# Nanobody variants against a Paenibacillus acyl carrier protein

Target, an acyl carrier protein from an unclassified Paenibacillus: MDHNKIDSVLKPILLEVMREGTNIDEIREDTDLINDLALDSILIVNLFAELEEEFRISIRAKDLEQPILKEYRYLKQFVMEKISDDDGMAD

Starting nanobody, numbered sequentially along the chain: QVQLQESGGGLVQPGGSLRLSCAASGSTFSGNFVGWYRQAPGKQREPVAISVSASYQLYAEPVKGRFTISRDNAQNKVYLQMNSLKPEDTAVYYCWLFILSGYENSWGQGTQVTVSS

Here is the predicted structure of the unmutated complex.
């Protein structure tokens, strides 16, 4: 999945998880998901569940060592890497 | 200043159980990630169990089904129940708090768990 296609899936997921009123234009590459978009731990659980279902990936304890919520581009990179790893190992 | 205090470590025989406890001051577990990491001699520190919220926990594969993380947000404590312990579980276990708003890690001093006959 390329960068343009992943944005078209990932940004709507973020909007669905967040409180009403968040605009898709507020989600830029360097947007801080916790502080700019007010994600709390409850919303993060919902986000992780949606990512696992939509992309068919598994989020594991070791994945939380990465700052995947600090910027949108880090979350995007994490999802892209998980898709590639799972596809390469699914055979 | 955030301070984390672990307790409950010790020497136990294979197949035994231990319960680790961690108390925090200077910050709250509610609304943040909390959990346990471990570091065995000559190895990198690795996550063992992370409570993302009261209802969502993540476990490392080697401990699934044997370890259970729980938290008591009212008392600001987190626990690790370790059952069916194996020599491979021997490590220093660290309490971990991740303060979401600042992306800040806080670590305890560690408690030794030794599984040996």
């Amino acid at each position: 999945m390329d960068h343009n296609k992943i944005d078209s899936v990932l940004k709507p997921i973020l909007l669905e998880v967040m409180r009403e009123g968040t605009n898709i234009d507020e989600i830029r590459e360097d947007t801080d998901l916790i502080n700019d978009l007010a994600l709390d731990s409850i919303l993060i659980v919902n986000l992780f569940a949606e990512l696992e279902e939509e992309f068919r990936i598994s989020i594991r304890a070791k994945d939380l060592e990465q700052p995947i919520l600090k910027e949108y581009r880090y979350l995007k990179q994490f999802v892209m890497e998980k898709i590639s790893d799972d596809d390469g190992m699914a055979d | 200043q955030v301070q984390l205090q672990e307790s409950g470590g010790g020497l136990v025989q294979p197949g035994g159980s231990l319960r680790l406890s961690c108390a925090a001051s200077g910050s709250t577990f509610s609304g943040n990630f909390v959990g346990w990491y471990r570091q065995a001699p000559g190895k990198q520190r690795e996550p063992v169990a992370i409570s993302v919220s009261a209802s969502y926990q993540l476990y490392a594969e080697p401990v699934k089904g044997r370890f259970t993380i729980s938290r008591d947000n009212a008392q600001n404590k987190v626990y690790l129940q370790m059952n069916s312990l194996k020599p491979e579980d021997t490590a220093v276990y660290y309490c971990w708090l991740f303060i979401l708003s600042g992306y800040e890690n806080s670590w305890g001093q560690g408690t030794q768990v030794t599984v040996s006959s």

All structures and outcomes here are computed predictions, not measurements.

## Y56→W/L100→Y

Binder Y56 in CDR2 rests on target V45 and F48, and binder L100 in CDR3 on target I34 and I44. Next to the incumbent, here the starting design, the mutant is predicted to bind worse. It cannot be placed reliably on the target. Both changes add bulk against nonpolar surfaces, so crowding at either site is plausible.

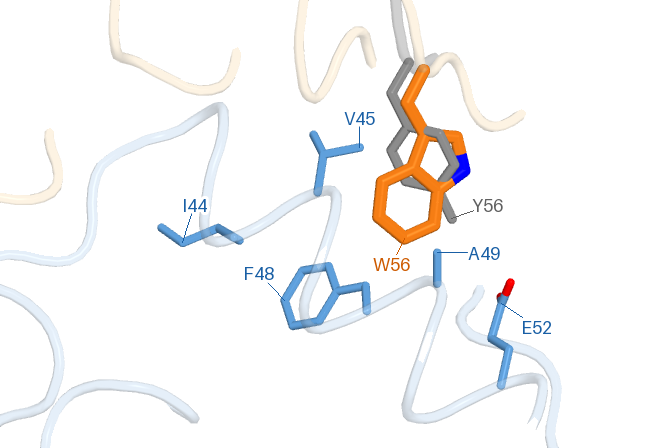
Y56→W near target V45, F48 and E52, with the old side chain gray, the new one orange and target residues blue. Here and below, any dashes link polar atoms that lie close in one sampled model; a bond that most other predictions lack is treated as absent in the text.

## G31→A/L100→R

Binder G31 in CDR1 grazes target S41, while L100 lies against target I34 and I44. With these changes, predicted binding is far down on the incumbent. No dependable complex emerges. Arginine would put a charge against two isoleucines, a likely cost, though the alanine may also contribute.

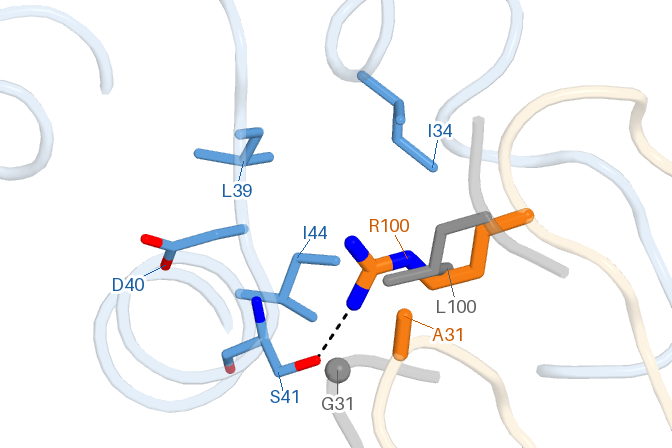
L100→R and G31→A near target I34, S41 and I44.

## L58→Y/S101→N/Y103→F

Binder L58 in CDR2 covers target A61 and L64. In CDR3, S101 makes a backbone hydrogen bond to target N35, and Y103 lies against target D32, I34, L69 and K70, hydrogen bonding to D32 and the L69 backbone. In short, expect much worse binding. The binder's placement is uncertain. Tyrosine may be too large at 58, but the three changes cannot be separated.

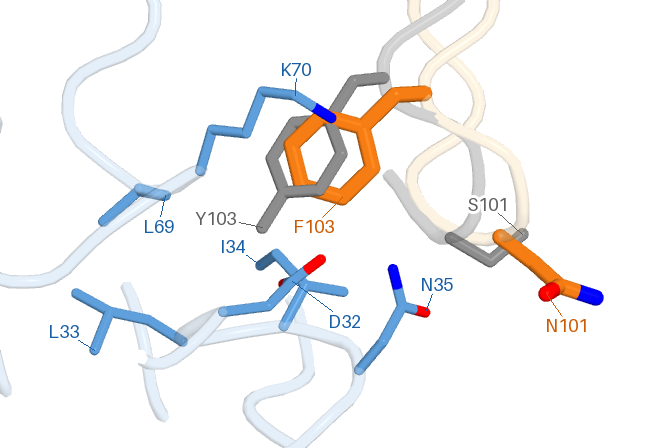
Y103→F and S101→N near target D32, N35 and L69, with the mutant laid onto the earlier design's pose.

## F33→L/Y56→R

Binder F33 in CDR1 sits on target I44 and L64, and Y56 on target V45 and F48. The predicted binding is about unchanged, and the incumbent stays. R56 keeps V45, gives up F48 and forms a salt bridge with target E52, while L33 only brushes the surface. Elsewhere, binder E61 pairs with target R60 and Y103 loses target D32. Electrostatic gains may offset lost packing.

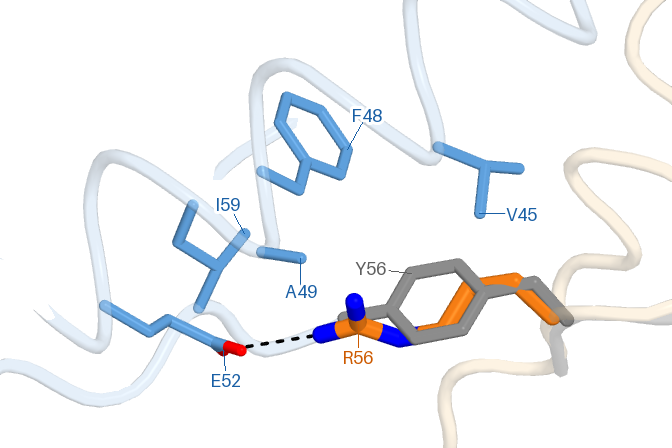
Y56→R near target V45, F48 and E52.

## Y59→G/Y103→F

Binder Y59 in CDR2 just reaches target A61, and Y103 combines ring packing with hydrogen bonds to target D32 and L69. With this pair, predicted affinity rises, and the mutant becomes the incumbent. G59 makes no lasting contact. F103 loses the hydrogen bonds but still lies against target D32, I34, L69 and K70, suggesting that the ring matters more than its hydroxyl. The contacts do not explain the gain.

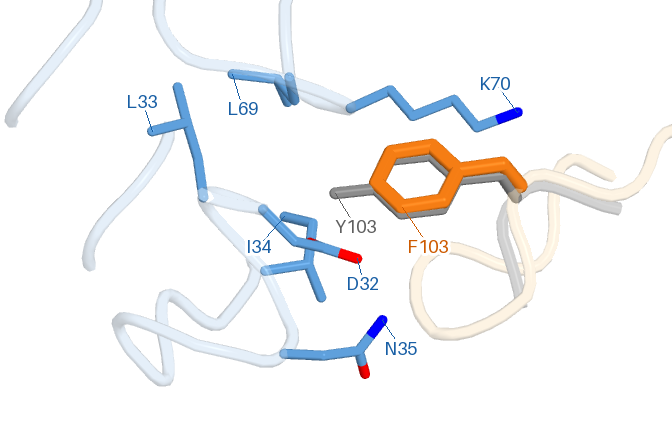
Y103→F near target D32, I34, L69 and K70.

## S53→D/G59→Y/F103→Y

Binder S53 in CDR2 skims target S41 and V45, G59 is out of contact, and F103 rests on target D32, I34, L69 and K70. Next to the incumbent, this mutant is predicted to bind better, and it is carried forward.

With both tyrosines restored, S53→D is the only difference from the start, so it accounts for the advance over that design. D53 touches and hydrogen bonds to target S41, whose hydroxyl suits a carboxylate. This may steady CDR2: binder V52 and Y56 gain contact with target F48, and Y56 bonds to target E52. Y103 regains its hydrogen bonds and adds one to the target I34 backbone.

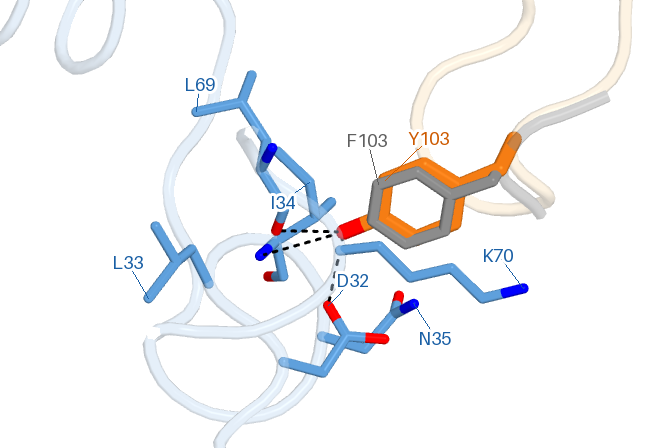
F103→Y near target D32, I34, L69 and K70.

## F33→L/D53→S

Binder F33 covers target I44 and L64, and D53 hydrogen bonds to target S41. These changes send predicted binding far below the incumbent's. L33 hardly reaches its partners and S53 loses S41. The binder's V52 also leaves target F48, and Y56 loses its bond to target E52. Since F33→L was tolerated alongside Y56→R, losing the aspartate is probably part of the cost.

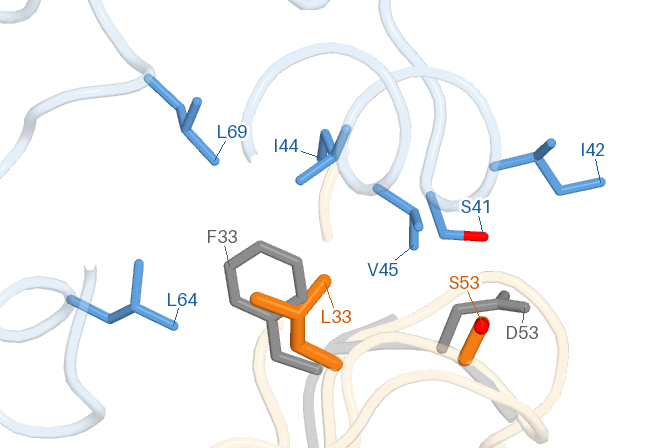
F33→L and D53→S near target S41, I44, V45 and L64.

## S101→D/Y103→D

The backbone of binder S101 bonds to target N35, and Y103 spans target D32, I34, L69 and K70. The short version is likely much worse binding. D101 only grazes N35 and D103 only K70, while binder D53 loses target S41. Aspartate cannot replace the ring's surface, and added negative charge near target D32 may be repulsive.

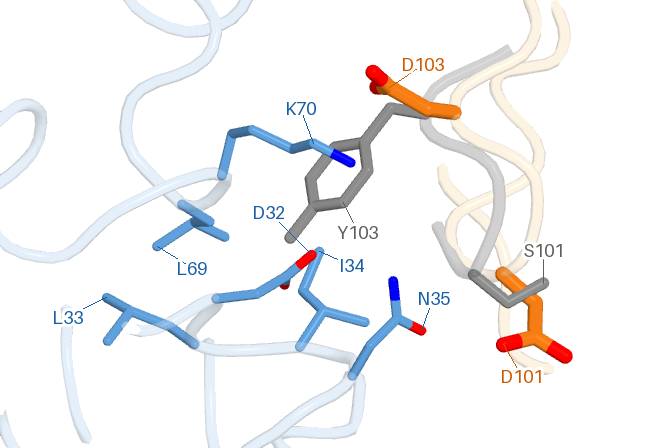
Y103→D and S101→D near target D32, N35 and K70.

## F33→L/Y103→G

Binder F33 rests on target I44 and L64, while Y103 packs and hydrogen bonds around target I34 and L69. The computed call is binding greatly weakened relative to the incumbent. The model finds no convincing arrangement. Removing aromatic rings from both CDR1 and CDR3 probably leaves too little packing surface.

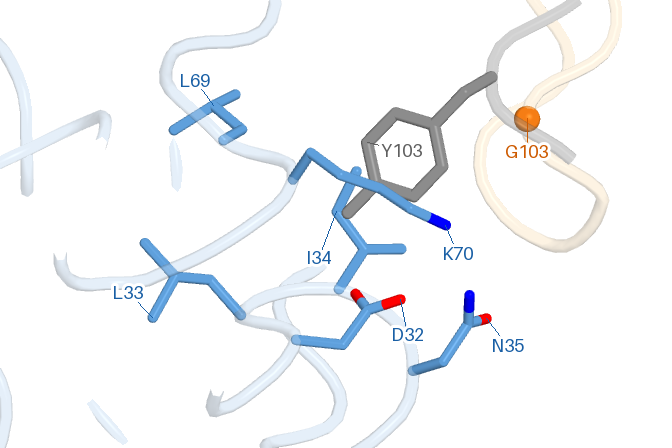
Y103→G near target D32, I34, L69 and K70.

## Y59→F/S101→V/Y103→G

Binder Y59 brushes target A61, S101 bonds to target N35, and Y103 lies across target D32, I34, L69 and K70. Modified this way, the binder's predicted affinity falls steeply. F59 still brushes A61, V101 lightly meets I34 and N35, and G103 holds no contact. Binder D53 loses target S41 too. The missing ring, shared with the previous mutant, is the likeliest cause.

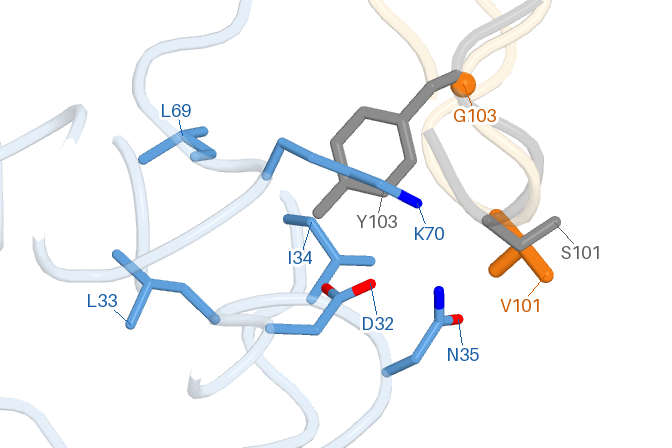
Y103→G and S101→V near target I34, N35 and L69.

## G31→Y/I50→V/V52→M

Binder G31 skims target S41. In CDR2, I50 sits on target A61 and L64, and V52 on target V45 and F48. Next to the incumbent, this mutant is expected to bind far worse. Y31 and V50 keep the same partners, and M52 extends to target L64. However, binder D53 loses target S41 and Y56 loses target F48. The altered side chains may shift CDR2, though no single one can be blamed.

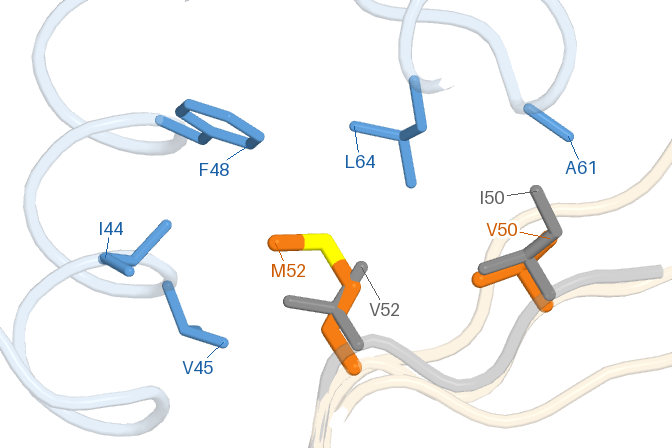
V52→M and I50→V near target V45, F48, A61 and L64.

## A54→V/Y56→R/G102→P

Binder A54 in CDR2 and G102 in CDR3 make no persistent target contact. Y56 touches target V45 and F48 and hydrogen bonds to target E52. With these changes, modelled binding is far down. V54 and P102 stay clear of the target, and R56 keeps V45 and forms a salt bridge with E52. In CDR3, S101 loses its bond to target N35 and Y103 loses target D32. Proline restricts the backbone and may distort this loop.

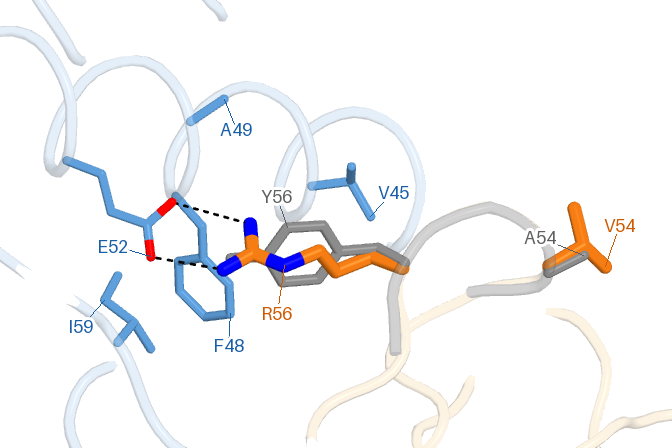
Y56→R and A54→V near target V45, F48 and E52.

## D53→S/Y103→S

Binder D53 bonds to target S41, and Y103 lies against target D32, I34, L69 and K70. In brief, much weaker binding is expected. S53 only skims S41 and V45, S103 only K70, and binder V52 slips off target V45 and F48. Serine offers a hydroxyl but little reach, so both loops probably lose their hold.

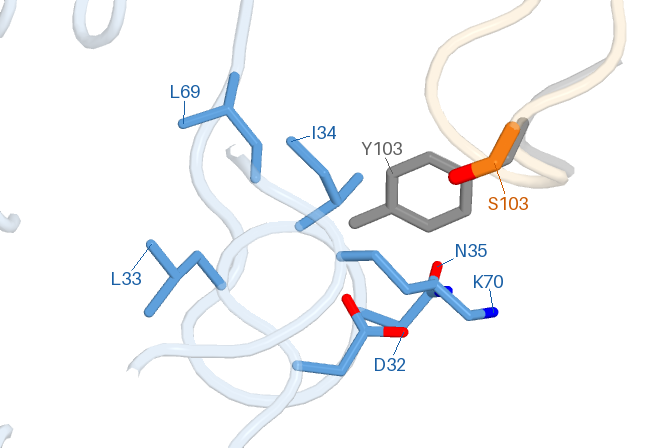
Y103→S near target D32, I34, L69 and K70.

## I50→W/Y103→V

Binder I50 fits against target A61 and L64, and Y103 covers target I34, L69 and their neighbours. The prediction is binding sharply weakened relative to the incumbent. No trustworthy complex is obtained. Tryptophan may overfill the space at 50, while valine, though nonpolar, is probably too short to stand in for the ring.

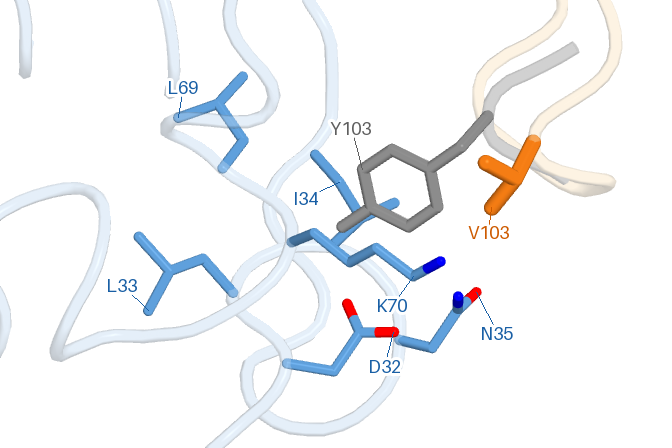
Y103→V near target I34, L69 and K70, with the mutant laid onto the earlier design's pose.

## A54→V/Y56→R

Binder A54 is out of contact, while Y56 lies on target V45 and F48 and bonds to target E52. With this pair, computed affinity rises, and both changes enter the incumbent.

R56 forms the E52 salt bridge while staying against V45, a good use of a charged tip on a long aliphatic stem. V54 makes no lasting contact, but its share is not isolated. Binder F33 gains target L69, L100 gains target I34, and Y103 bonds to the target K70 backbone. The comparison with A54→V/Y56→R/G102→P pins that mutant's predicted loss on the proline.

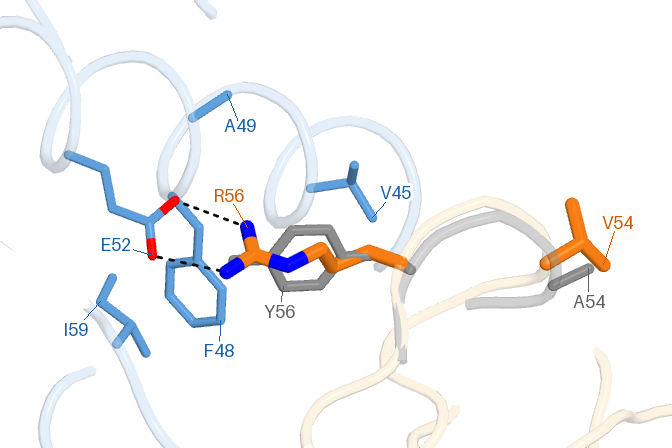
Y56→R and A54→V near target V45, F48 and E52.

## V52→L/L58→P/L100→I

Binder V52 touches target V45 and F48, L58 touches target R60, A61 and L64, and L100 touches target I34, S41 and I44. Against the incumbent, the mutant is predicted to bind far worse. Its position on the target is unresolved. Proline could disrupt the backbone at 58, and the other changes, though conservative, reshape side chains at the interface.

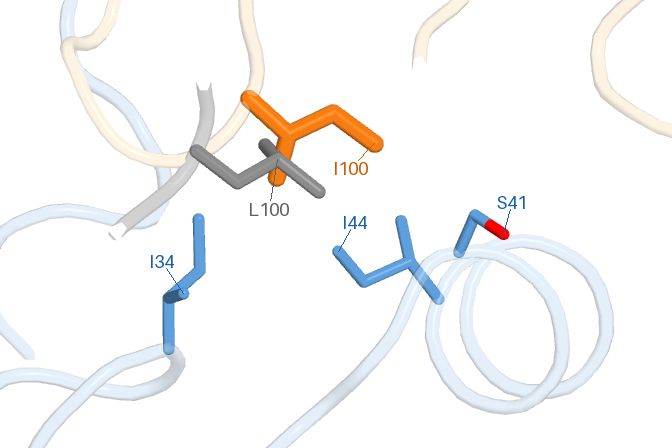
L100→I near target I34, S41 and I44.

## T28→I/S101→L

Binder T28 in CDR1 has no regular target contact, and S101 makes its backbone bond to target N35. These changes bring predicted binding down. I28 stays clear of the target, while L101 lacks the bond and only brushes target I34 and N35. The lost bond or a newly exposed nonpolar side chain could contribute, but the contacts do not settle the cause.

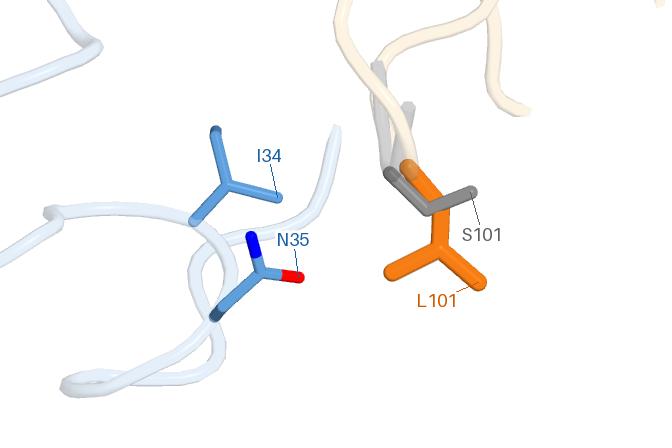
S101→L near target I34 and N35.

## S101→L/G102→L

Binder S101 bonds to target N35, and its neighbour G102 is out of contact. The short version is likely better binding, so this mutant becomes the incumbent.

L101 again only brushes target I34 and N35, and L102 makes no lasting contact. Binder Y103, however, gives up its hydrogen bond to target D32 and its packing against I34, gaining contact with target P67 and a bond to the target I68 backbone. The leucines may reshape CDR3 to seat the tyrosine against that loop. The opposite outcome with T28→I suggests that L101's effect depends on the accompanying change.

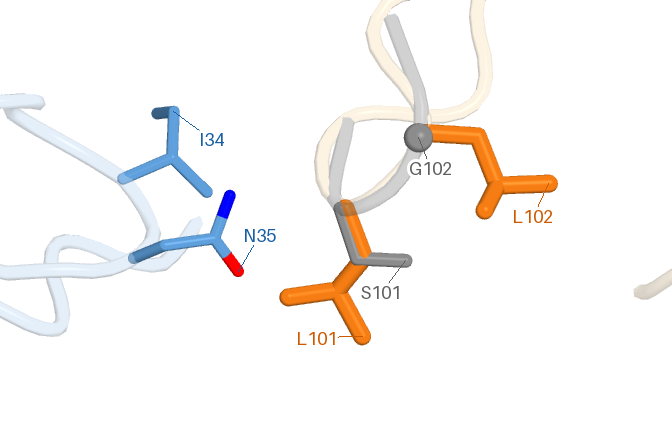
S101→L and G102→L near target I34 and N35.

## L58→D/L100→Y

Binder L58 rests on target A61 and L64, and L100 on target I34, S41 and I44. The predicted call is binding far weaker than the incumbent's. The model cannot settle on a placement. Aspartate would put a charge on a nonpolar patch, and tyrosine at 100, also present in the first mutant, may be too bulky.

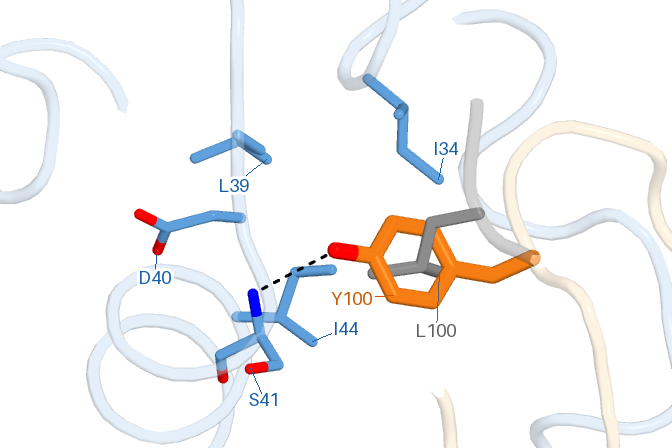
L100→Y near target I34, S41 and I44.

## The best design and what the target wants

The best design carries S53→D/A54→V/Y56→R/S101→L/G102→L. It has a confidently modelled interface and is predicted to bind far better than the start.

Final sequence: QVQLQESGGGLVQPGGSLRLSCAASGSTFSGNFVGWYRQAPGKQREPVAISVDVSRQLYAEPVKGRFTISRDNAQNKVYLQMNSLKPEDTAVYYCWLFILLLYENSWGQGTQVTVSS

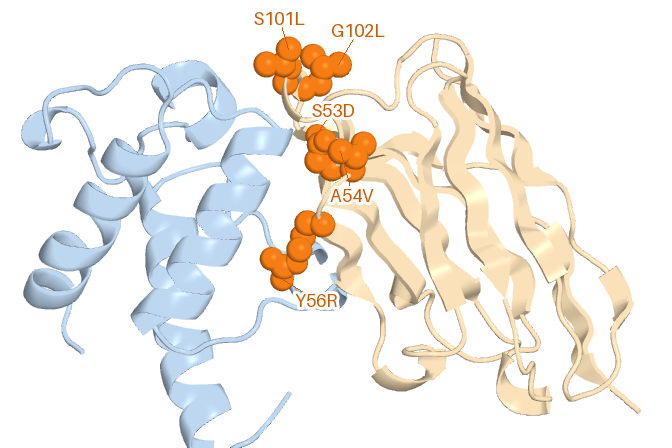
The final complex, with the target pale blue, the binder pale orange and side chains that differ from the start as orange spheres.

The predictions favor a nonpolar core of closely fitted side chains. Binder F33 covers target I44, L64 and L69, and V52 meets target V45 and F48. Binder I50 and L58 share target A61 and L64, framework P47 meets target A61 and K62, and L100 lies on target I34, S41 and I44.

Around that core, they favor aspartate at binder 53 to hydrogen bond with target S41, and arginine at 56, tested with valine at 54, to pair with target E52. Binder 103 wants an aromatic ring. Phenylalanine can serve, but in the best design tyrosine also hydrogen bonds to the target backbone from P67 to K70. Leucines at binder 101 and 102 are favored as a pair, probably for their effect on loop shape.

The predictions argue against proline at binder 102, small or acidic residues at 103, and a return to serine at 53. They also discourage extra bulk or charge at 50, 52, 58 and 100, though those changes were tested only in combination.